# Nanobody mutations against a DUF6455 protein

The target is a DUF6455 domain-containing protein from Thalassovita.

Target sequence: MSFFDRLVRTVDLMPRLAQRLGINWQNRIDRDPYGAAEYRDALMRCAQCSNDGACRRWIEQVHTADAPPDYCANHALLLRLRDETRAEAAKTTAEPQD

Starting nanobody, numbered sequentially along the chain: QVQLQESGGGLVQAGGSLRVSCAASGRLFSVKIHAWFRQAPGKEREFLAAMLYKRVTFYGDSVRGRFTISRDYAKNSVDLQLDGLRPEDTAVYYCAAFERDEHERGLSYTFYWGQGTQVTVSS

Predicted structure:
């Protein structure tokens, strides 16, 4: 199976999984080149992942979550992005009261 | 309906550069992937580069560092800059677009292909 075939097969999985954690990848890609580079690297990990079946099933059954599945090759990245997203939300909520 | 039109092919000396462009017409639903391929006589079609969104890019191993995919917003085209060209880069260069089929769980893609543009690299 070629790289391109693997990419096409898995391209939707990571962003759908990330959405369950509250992460908006489109926003991060649009903000700066580092967001786009992180997204590309995350997709590369997914294209080489052997857990795409389990990942697809998880996405279908889970509407919100605090963490990605333990097998996810992007586990550490997604936890960091989740934490950054939560910190941004808390800051926005606190600042308008001033 | 999507139609893709390649342009910018031609004859160039080894070590030279060339830019091929892919103009897309029509509206693509959920299209997030534009790509370039090439095919030399007697060989299988080879993946060169892909672009997702505005700037998420992937490159084939044989062209990494020599070819650069980019979007030209003024022309609404997806271009491939070909640098350091070699005779073995001689091929027909095809652009492609991949549209997500809206009726599935998001796992189906429709492929649109251009007619190709010839690139010939002389010694």
């Amino acid at each position: 199976m070629s790289f391109f075939d693997r990419l096409v097969r898995t391209v939707d999985l990571m962003p759908r999984l990330a959405q369950r954690l509250g992460i908006n990848w489109q926003n991060r890609i649009d903000r700066d080149p580092y967001g786009a580079a992180e997204y590309r690297d995350a997709l590369m990990r997914c294209a080489q992942c052997s857990n795409d079946g389990a990942c697809r099933r998880w996405i279908e059954q889970v509407h919100t979550a605090d963490a990605p599945p333990d097998y996810c090759a992007n586990h550490a990245l997604l936890l960091r992005l989740r934490d950054e997203t939560r910190a941004e939300a808390a800051k926005t909520t606190a600042e308008p009261q001033d | 309906q999507v139609q893709l039109q390649e342009s910018g092919g031609g004859l160039v000396q080894a070590g030279g550069s060339l830019r091929v462009s892919c103009a897309a017409s029509g509206r693509l639903f959920s299209v997030k992937i534009h790509a370039w391929f090439r095919q030399a006589p007697g060989k299988e079609r080879e993946f060169l580069a892909a672009m997702l969104y505005k700037r998420v890019t992937f490159y084939g191993d044989s062209v990494r560092g020599r070819f650069t995919i980019s979007r030209d917003y003024a022309k609404n085209s997806v271009d491939l800059q070909l640098d350091g060209l070699r005779p073995e880069d001689t091929a027909v260069y095809y652009c492609a677009a991949f549209e997500r089929d809206e009726h599935e769980r998001g796992l189906s893609y429709t492929f649109y292909w251009g007619q190709g543009t010839q690139v010939t690299v002389s010694s």

All structures and outcomes here are computed predictions, not measurements.

## CDR2 and its neighbours

Step 1, F58P, is predicted to impair binding severely. The binder's CDR2 residue Phe58 rests among target Phe3, Leu7, Arg40, Leu43 and Met44, and with proline no reliable complex emerges. Proline probably fills too little of this largely hydrophobic site and may strain the backbone.

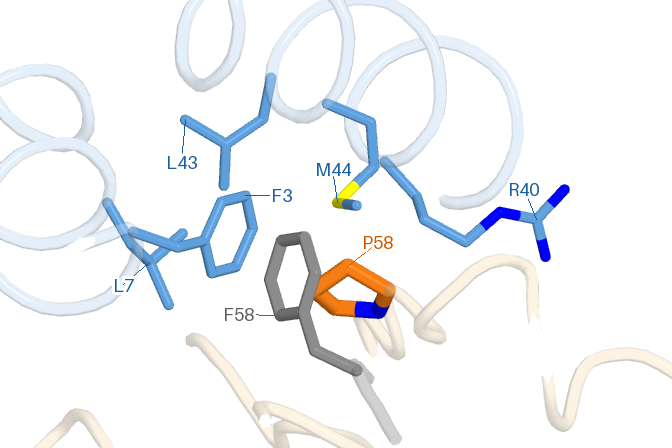
F58P beside target Phe3, Leu7, Arg40, Leu43 and Met44, with the old side chain gray, the new one orange and the target blue. Each close-up shows one of several predicted models, with close polar atoms joined by dashes; the text counts only contacts that most of the models share.

Step 2, I33F/R55N/V56R/F58Y, gives a far poorer predicted binder. The mutations replace CDR1's Ile33, against target Phe4 and Val11, and three CDR2 contacts, including Val56 against target Ile29, Ala36, Tyr39 and Arg40. The resulting placement is too uncertain to interpret, and no single mutation can be blamed.

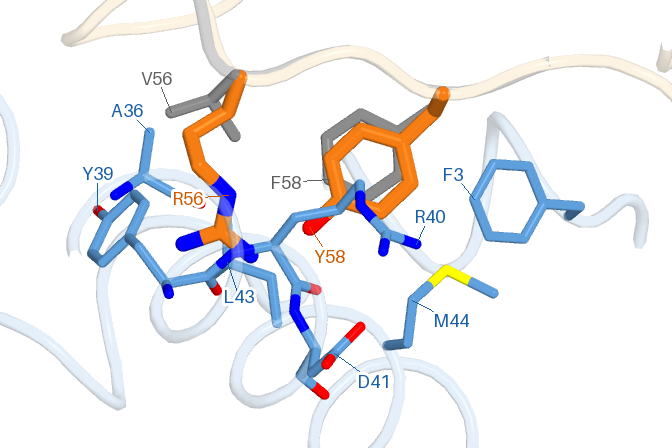
F58Y and V56R laid onto the earlier pose, near target Phe3, Ala36, Tyr39 and Arg40.

## CDR3 and the target's N-terminal helix

In step 3, Y109V leaves predicted affinity about level. The binder's Tyr109 covers target Val8 and Val11 and hydrogen-bonds to Asp12, whereas valine reaches only Val8. New contacts from binder Phe98 and Arg100 may compensate. The starting design remains the running best.

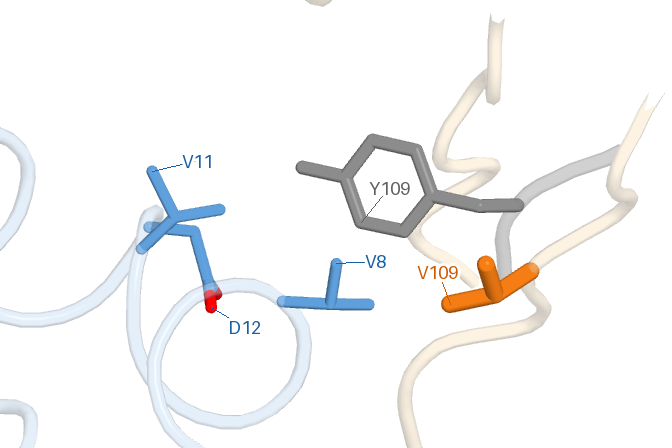
Y109V beside target Val8, Val11 and Asp12.

Step 4, G106D/L107I, makes little difference to predicted binding and is not kept. Binder position 106 gives up a marginal contact with target Asp12, and isoleucine only grazes the target's Arg56, which leucine leans against. This part of CDR3 appears tolerant.

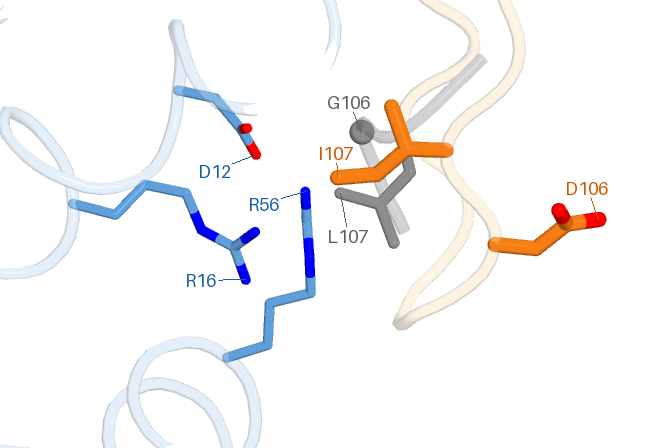
L107I and G106D near target Asp12, Arg16 and Arg56.

## The hydrophobic face

With F58P/F98N in step 5, predicted affinity falls. Proline retains only target Leu7 and Arg40, polar asparagine loses the ring's contact with target Phe4, and binder Arg100 loses its salt bridge to target Asp12. The drop is smaller than with F58P alone, perhaps because binder Phe111 now settles against target Phe4 and Val8.

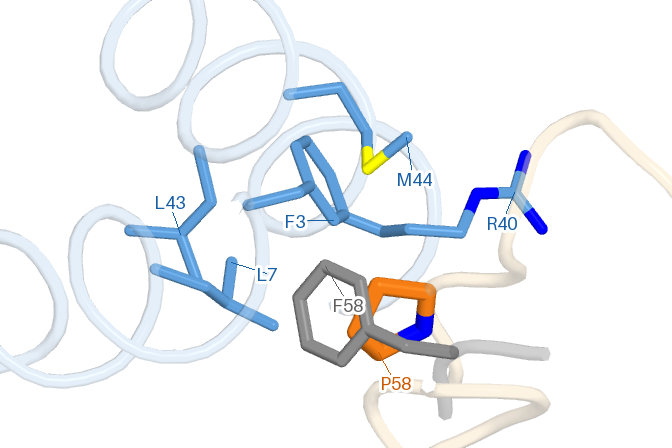
F58P among target Phe3, Leu7, Arg40, Leu43 and Met44.

Step 6, F111T, has no appreciable effect on predicted affinity. In the running best, CDR3's Phe111 only brushes target Val8, and threonine makes no lasting contact, so the ring probably contributes little.

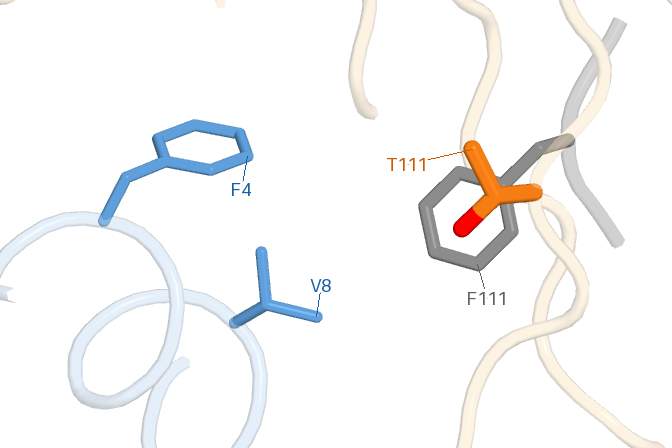
F111T near target Phe4 and Val8.

Step 7 tests F58Y alone, and the variant is predicted to bind more weakly. Tyrosine keeps phenylalanine's neighbours and adds a hydrogen bond to the backbone of target Arg40. That bond may not repay the cost of removing water from a hydroxyl in such nonpolar surroundings.

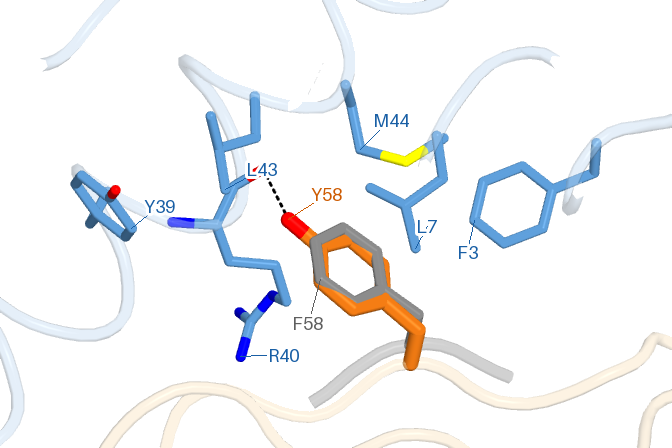
F58Y among target Phe3, Leu7, Tyr39, Arg40, Leu43 and Met44.

After V56I/F98V in step 8, predicted binding is essentially unchanged. The binder's Ile56 meets the same target residues as valine did, and its Val98 still touches target Phe4. Added contacts from binder Leu52, Thr57 and Phe111 bring no net benefit, and the starting design stays.

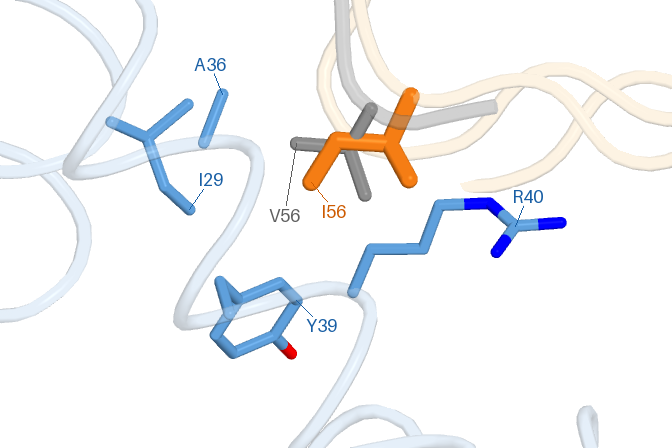
V56I beside target Ile29, Ala36, Tyr39 and Arg40.

## The CDR2 tip and the base of CDR3

Step 9, K54N/R55G/R105G/F111R, is predicted to improve binding and becomes the running best. Removing binder Arg55 sacrifices hydrogen bonds to the backbone of target Ile29 and Asp30, and binder Tyr53 and Val56 also lose contacts. The new Asn54 touches the target only lightly, while Gly55, Gly105 and Arg111 find no steady partner. The contacts do not explain the gain, and no one mutation can claim it.

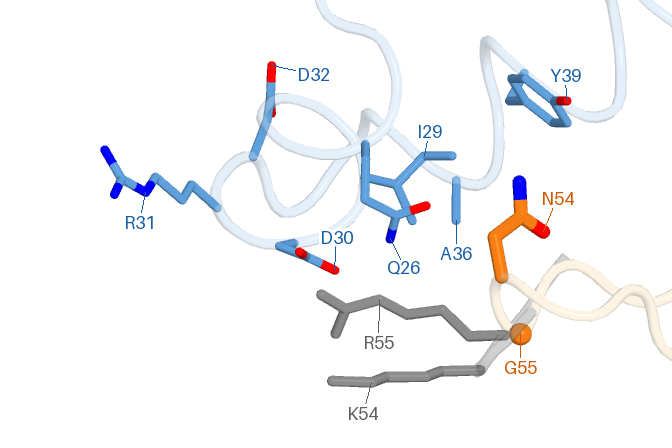
R55G and K54N near target Gln26, Ile29, Asp30, Asp32 and Tyr39.

In step 10, F98V raises predicted affinity sharply and is carried forward. The binder's valine touches target Val8 as well as Phe4, while binder Lys32 gains a salt bridge to target Asp12 and binder Ile33 reaches target Leu7. A smaller side chain may let the helix sit closer. The same mutation brought no gain in step 8, so its value seems to depend on the accompanying residues.

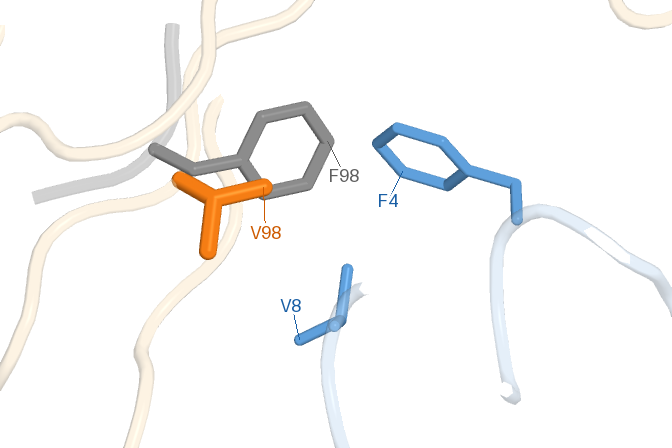
F98V against target Phe4 and Val8.

Step 11, N54Q, lowers predicted affinity. The binder's Asn54 skims target Gln26, Ile29 and Tyr39, while the longer glutamine presses against them and hydrogen-bonds to Gln26 and Tyr39. These richer contacts leave the loss unexplained.

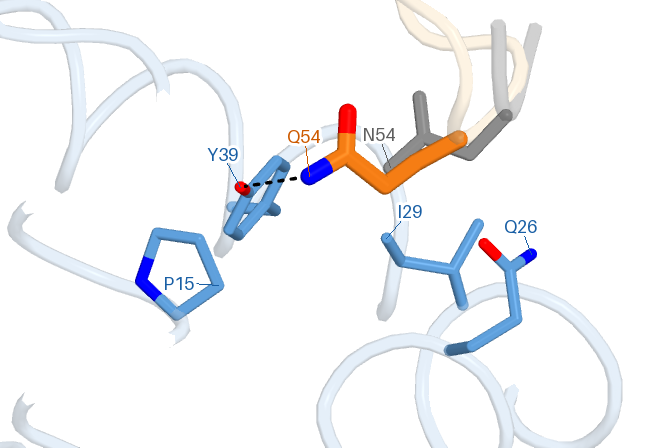
N54Q beside target Gln26, Ile29 and Tyr39.

## Contacts along the helices

F58M/Y109F, in step 12, is predicted to impair binding. Methionine misses target Phe3 and Leu43, and phenylalanine at binder position 109 cannot hydrogen-bond to target Asp12. Binder Lys32 also loses its salt bridge to that aspartate. Either mutation could be responsible, although losing the hydrogen bond was tolerated in step 3.

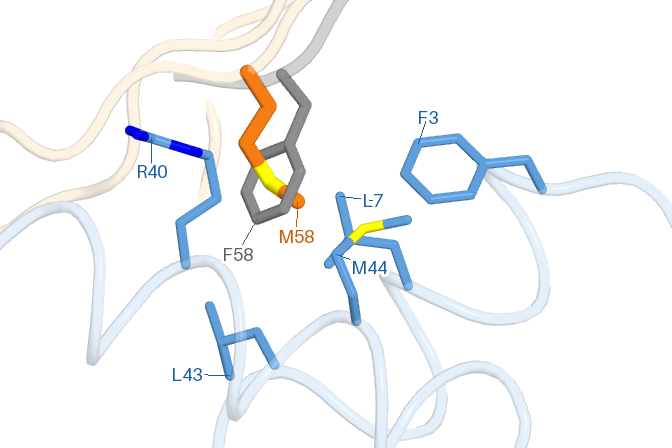
F58M among target Phe3, Leu7, Arg40, Leu43 and Met44.

Step 13, K32F/L107Y/Y109D/R111P, yields a poorer predicted binder. Binder Lys32 and Arg111, which in the running best pair with target Asp12 and Asp5, lose both salt bridges. The new Tyr107 trades target Arg16 and Arg56 for Val11, and the new Asp109 hardly reaches target Val8. Together the mutations probably suit this acidic and hydrophobic helix less well.

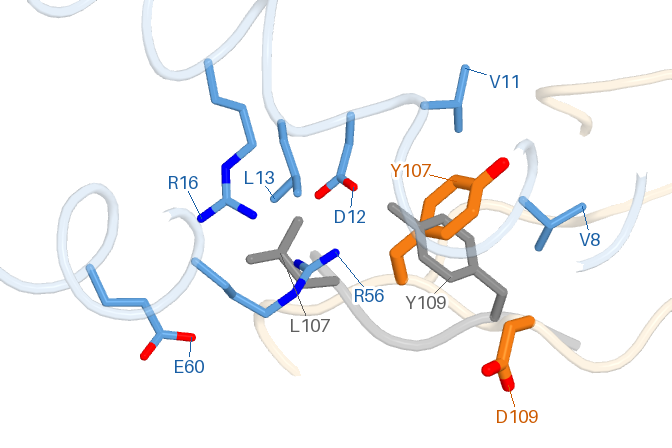
L107Y and Y109D near target Val8, Val11, Asp12, Arg16 and Arg56.

Predicted affinity for I33L/N54S/G106S/Y109F, step 14, is far lower. Binder Leu33 keeps target Phe4 and Leu7 but loses isoleucine's hold on Val8 and Val11, and binder Phe109 again lacks the bond to target Asp12. Of the new serines, Ser54 makes a backbone hydrogen bond to target Gln26 and Ser106 has no stable contact. A poorer fit at position 33 is plausible, but is not tested alone.

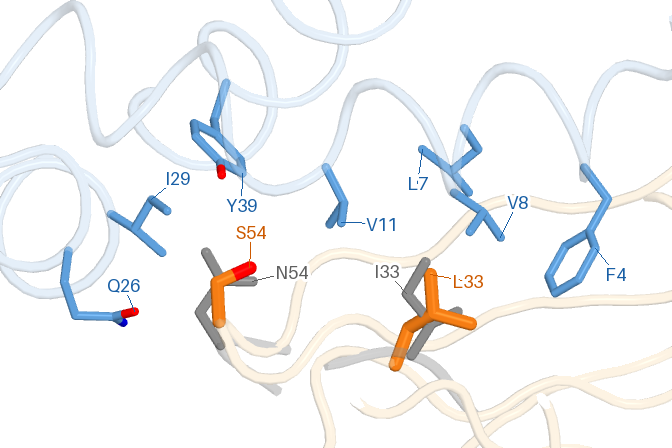
I33L and N54S with target Phe4, Leu7, Val8, Val11 and Gln26.

## The edges of the interface

Step 15, Y53S/G106D, is predicted to bind more tightly and becomes the running best. Neither residue at binder position 53 engages the target steadily, and the new Asp106 lies near target Glu60, a normally unfavorable pairing. The benefit may be indirect: binder Lys32 gains contact with target Val11, and binder Arg100 and Leu107 with target Asp12. The two mutations' shares cannot be separated.

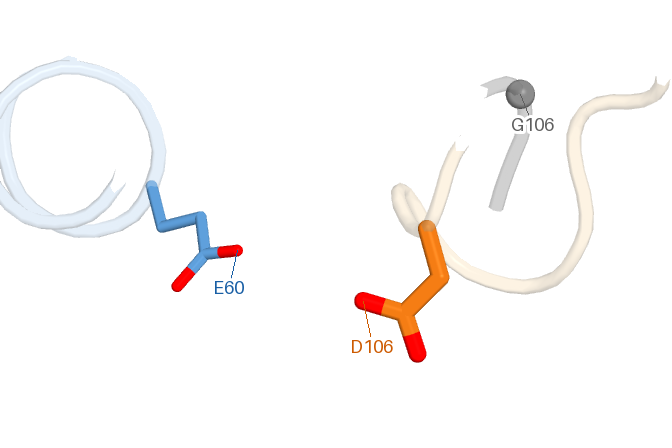
G106D near target Glu60, with the old binder laid onto the new pose.

With N54T in step 16, predicted affinity falls. Threonine sits more firmly than asparagine against target Gln26, Ile29 and Tyr39 and forms a backbone hydrogen bond to Gln26, while binder Lys32 loses target Val11. As in step 11, closer contact here does not help, possibly because it shifts the binder elsewhere.

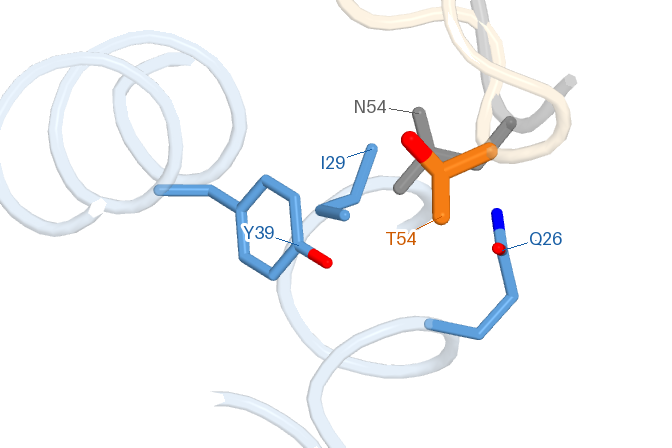
N54T beside target Gln26, Ile29 and Tyr39.

Step 17, V56Y/D106Y/Y109Q/R111H, is predicted to impair binding greatly. Binder Tyr56 adds a hydrogen bond to the backbone of target Ala36, and binder Tyr106 only grazes target Arg56. Meanwhile binder Gln109 loses target Val11 and Asp12, and binder His111 loses the salt bridge to target Asp5. The weaker hold on the N-terminal helix may be the cause, though the effects are entangled.

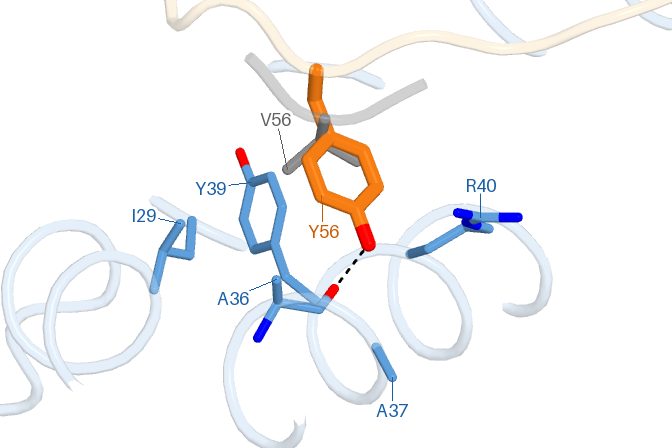
V56Y beside target Ile29, Ala36, Tyr39 and Arg40.

L107W, in step 18, leaves predicted binding much the same and is not kept. Tryptophan extends leucine's contacts with target Asp12 and Arg16 to Leu13, Arg56 and Ile59, and hydrogen-bonds to Glu60. Binder Arg100 fits less closely against target Asp12, which may offset the extra coverage.

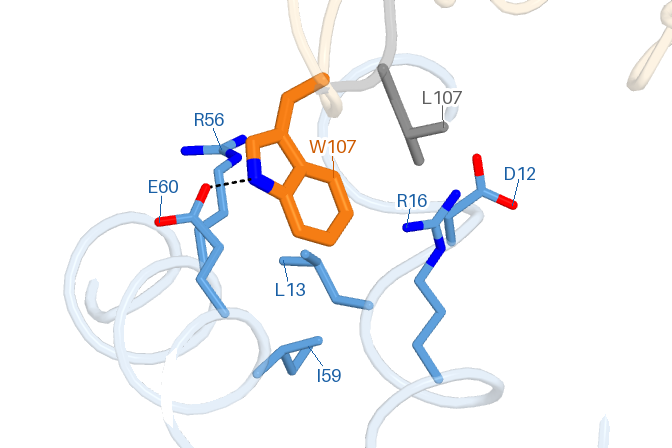
L107W among target Asp12, Leu13, Arg16, Arg56, Ile59 and Glu60.

In step 19, R111Y is predicted to bind more weakly. Tyrosine keeps target Phe4 and adds Val8, but replaces the salt bridge to target Asp5 with a neutral hydrogen bond. Phenylalanine and threonine were interchangeable here in the starting design, which suggests that charge matters more than aromatic surface.

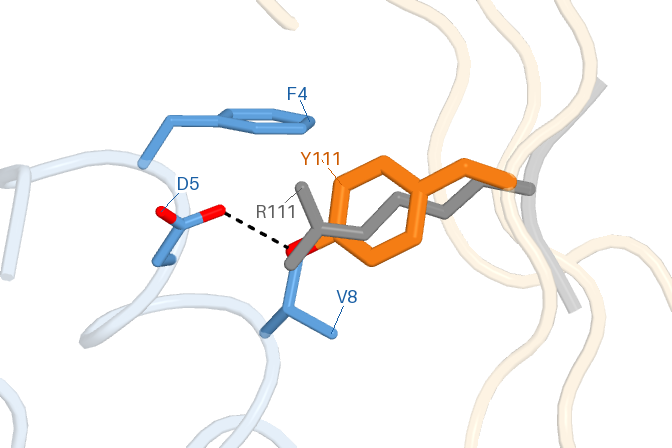
R111Y beside target Phe4, Asp5 and Val8.

## What the target wants from a binder

The overall best is the step 15 design, carrying Y53S/K54N/R55G/F98V/R105G/G106D/F111R. Its modelled interface is confident, and its predicted affinity is far higher than the starting design's.

Final sequence: QVQLQESGGGLVQAGGSLRVSCAASGRLFSVKIHAWFRQAPGKEREFLAAMLSNGVTFYGDSVRGRFTISRDYAKNSVDLQLDGLRPEDTAVYYCAAVERDEHEGDLSYTRYWGQGTQVTVSS

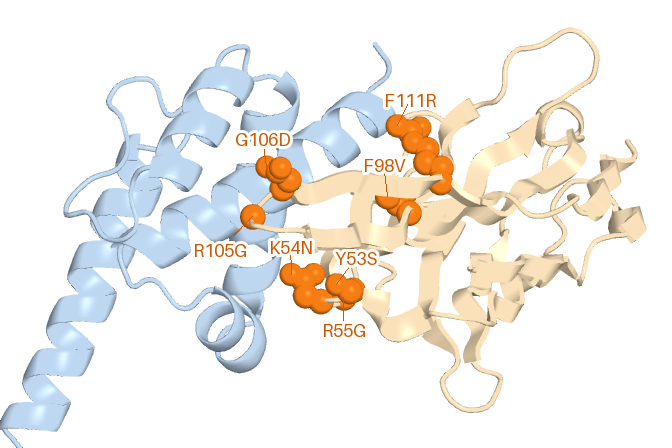
The final complex, with the target pale blue, the binder pale orange and side chains that differ from the start as orange spheres.

The predictions favor a hydrophobic core around target Phe3, Phe4, Leu7, Val8 and Val11, supplied by binder Ile33, Ala35, Phe37, Phe47, Leu52, Phe58 and Val98. Position 58 does best as phenylalanine, which also reaches target Arg40, Leu43 and Met44 alongside binder Val56. Compact valine suits position 98 in the later background.

Around that core they favor complementary charges: binder Lys32 and Arg100 at target Asp12, binder Arg111 at target Asp5, and binder Glu102 at target Arg16. Of these, only Arg111 is tested alone. Binder Tyr109 offers both nonpolar contact and a hydrogen bond, although valine is tolerated there in the starting design.

The predictions argue against proline or tyrosine at binder position 58, glutamine or threonine at 54, and giving up the positive charge at 111. Extra bulk at 107 brings no predicted gain, and an added hydrogen bond alone is a poor reason to keep a mutation.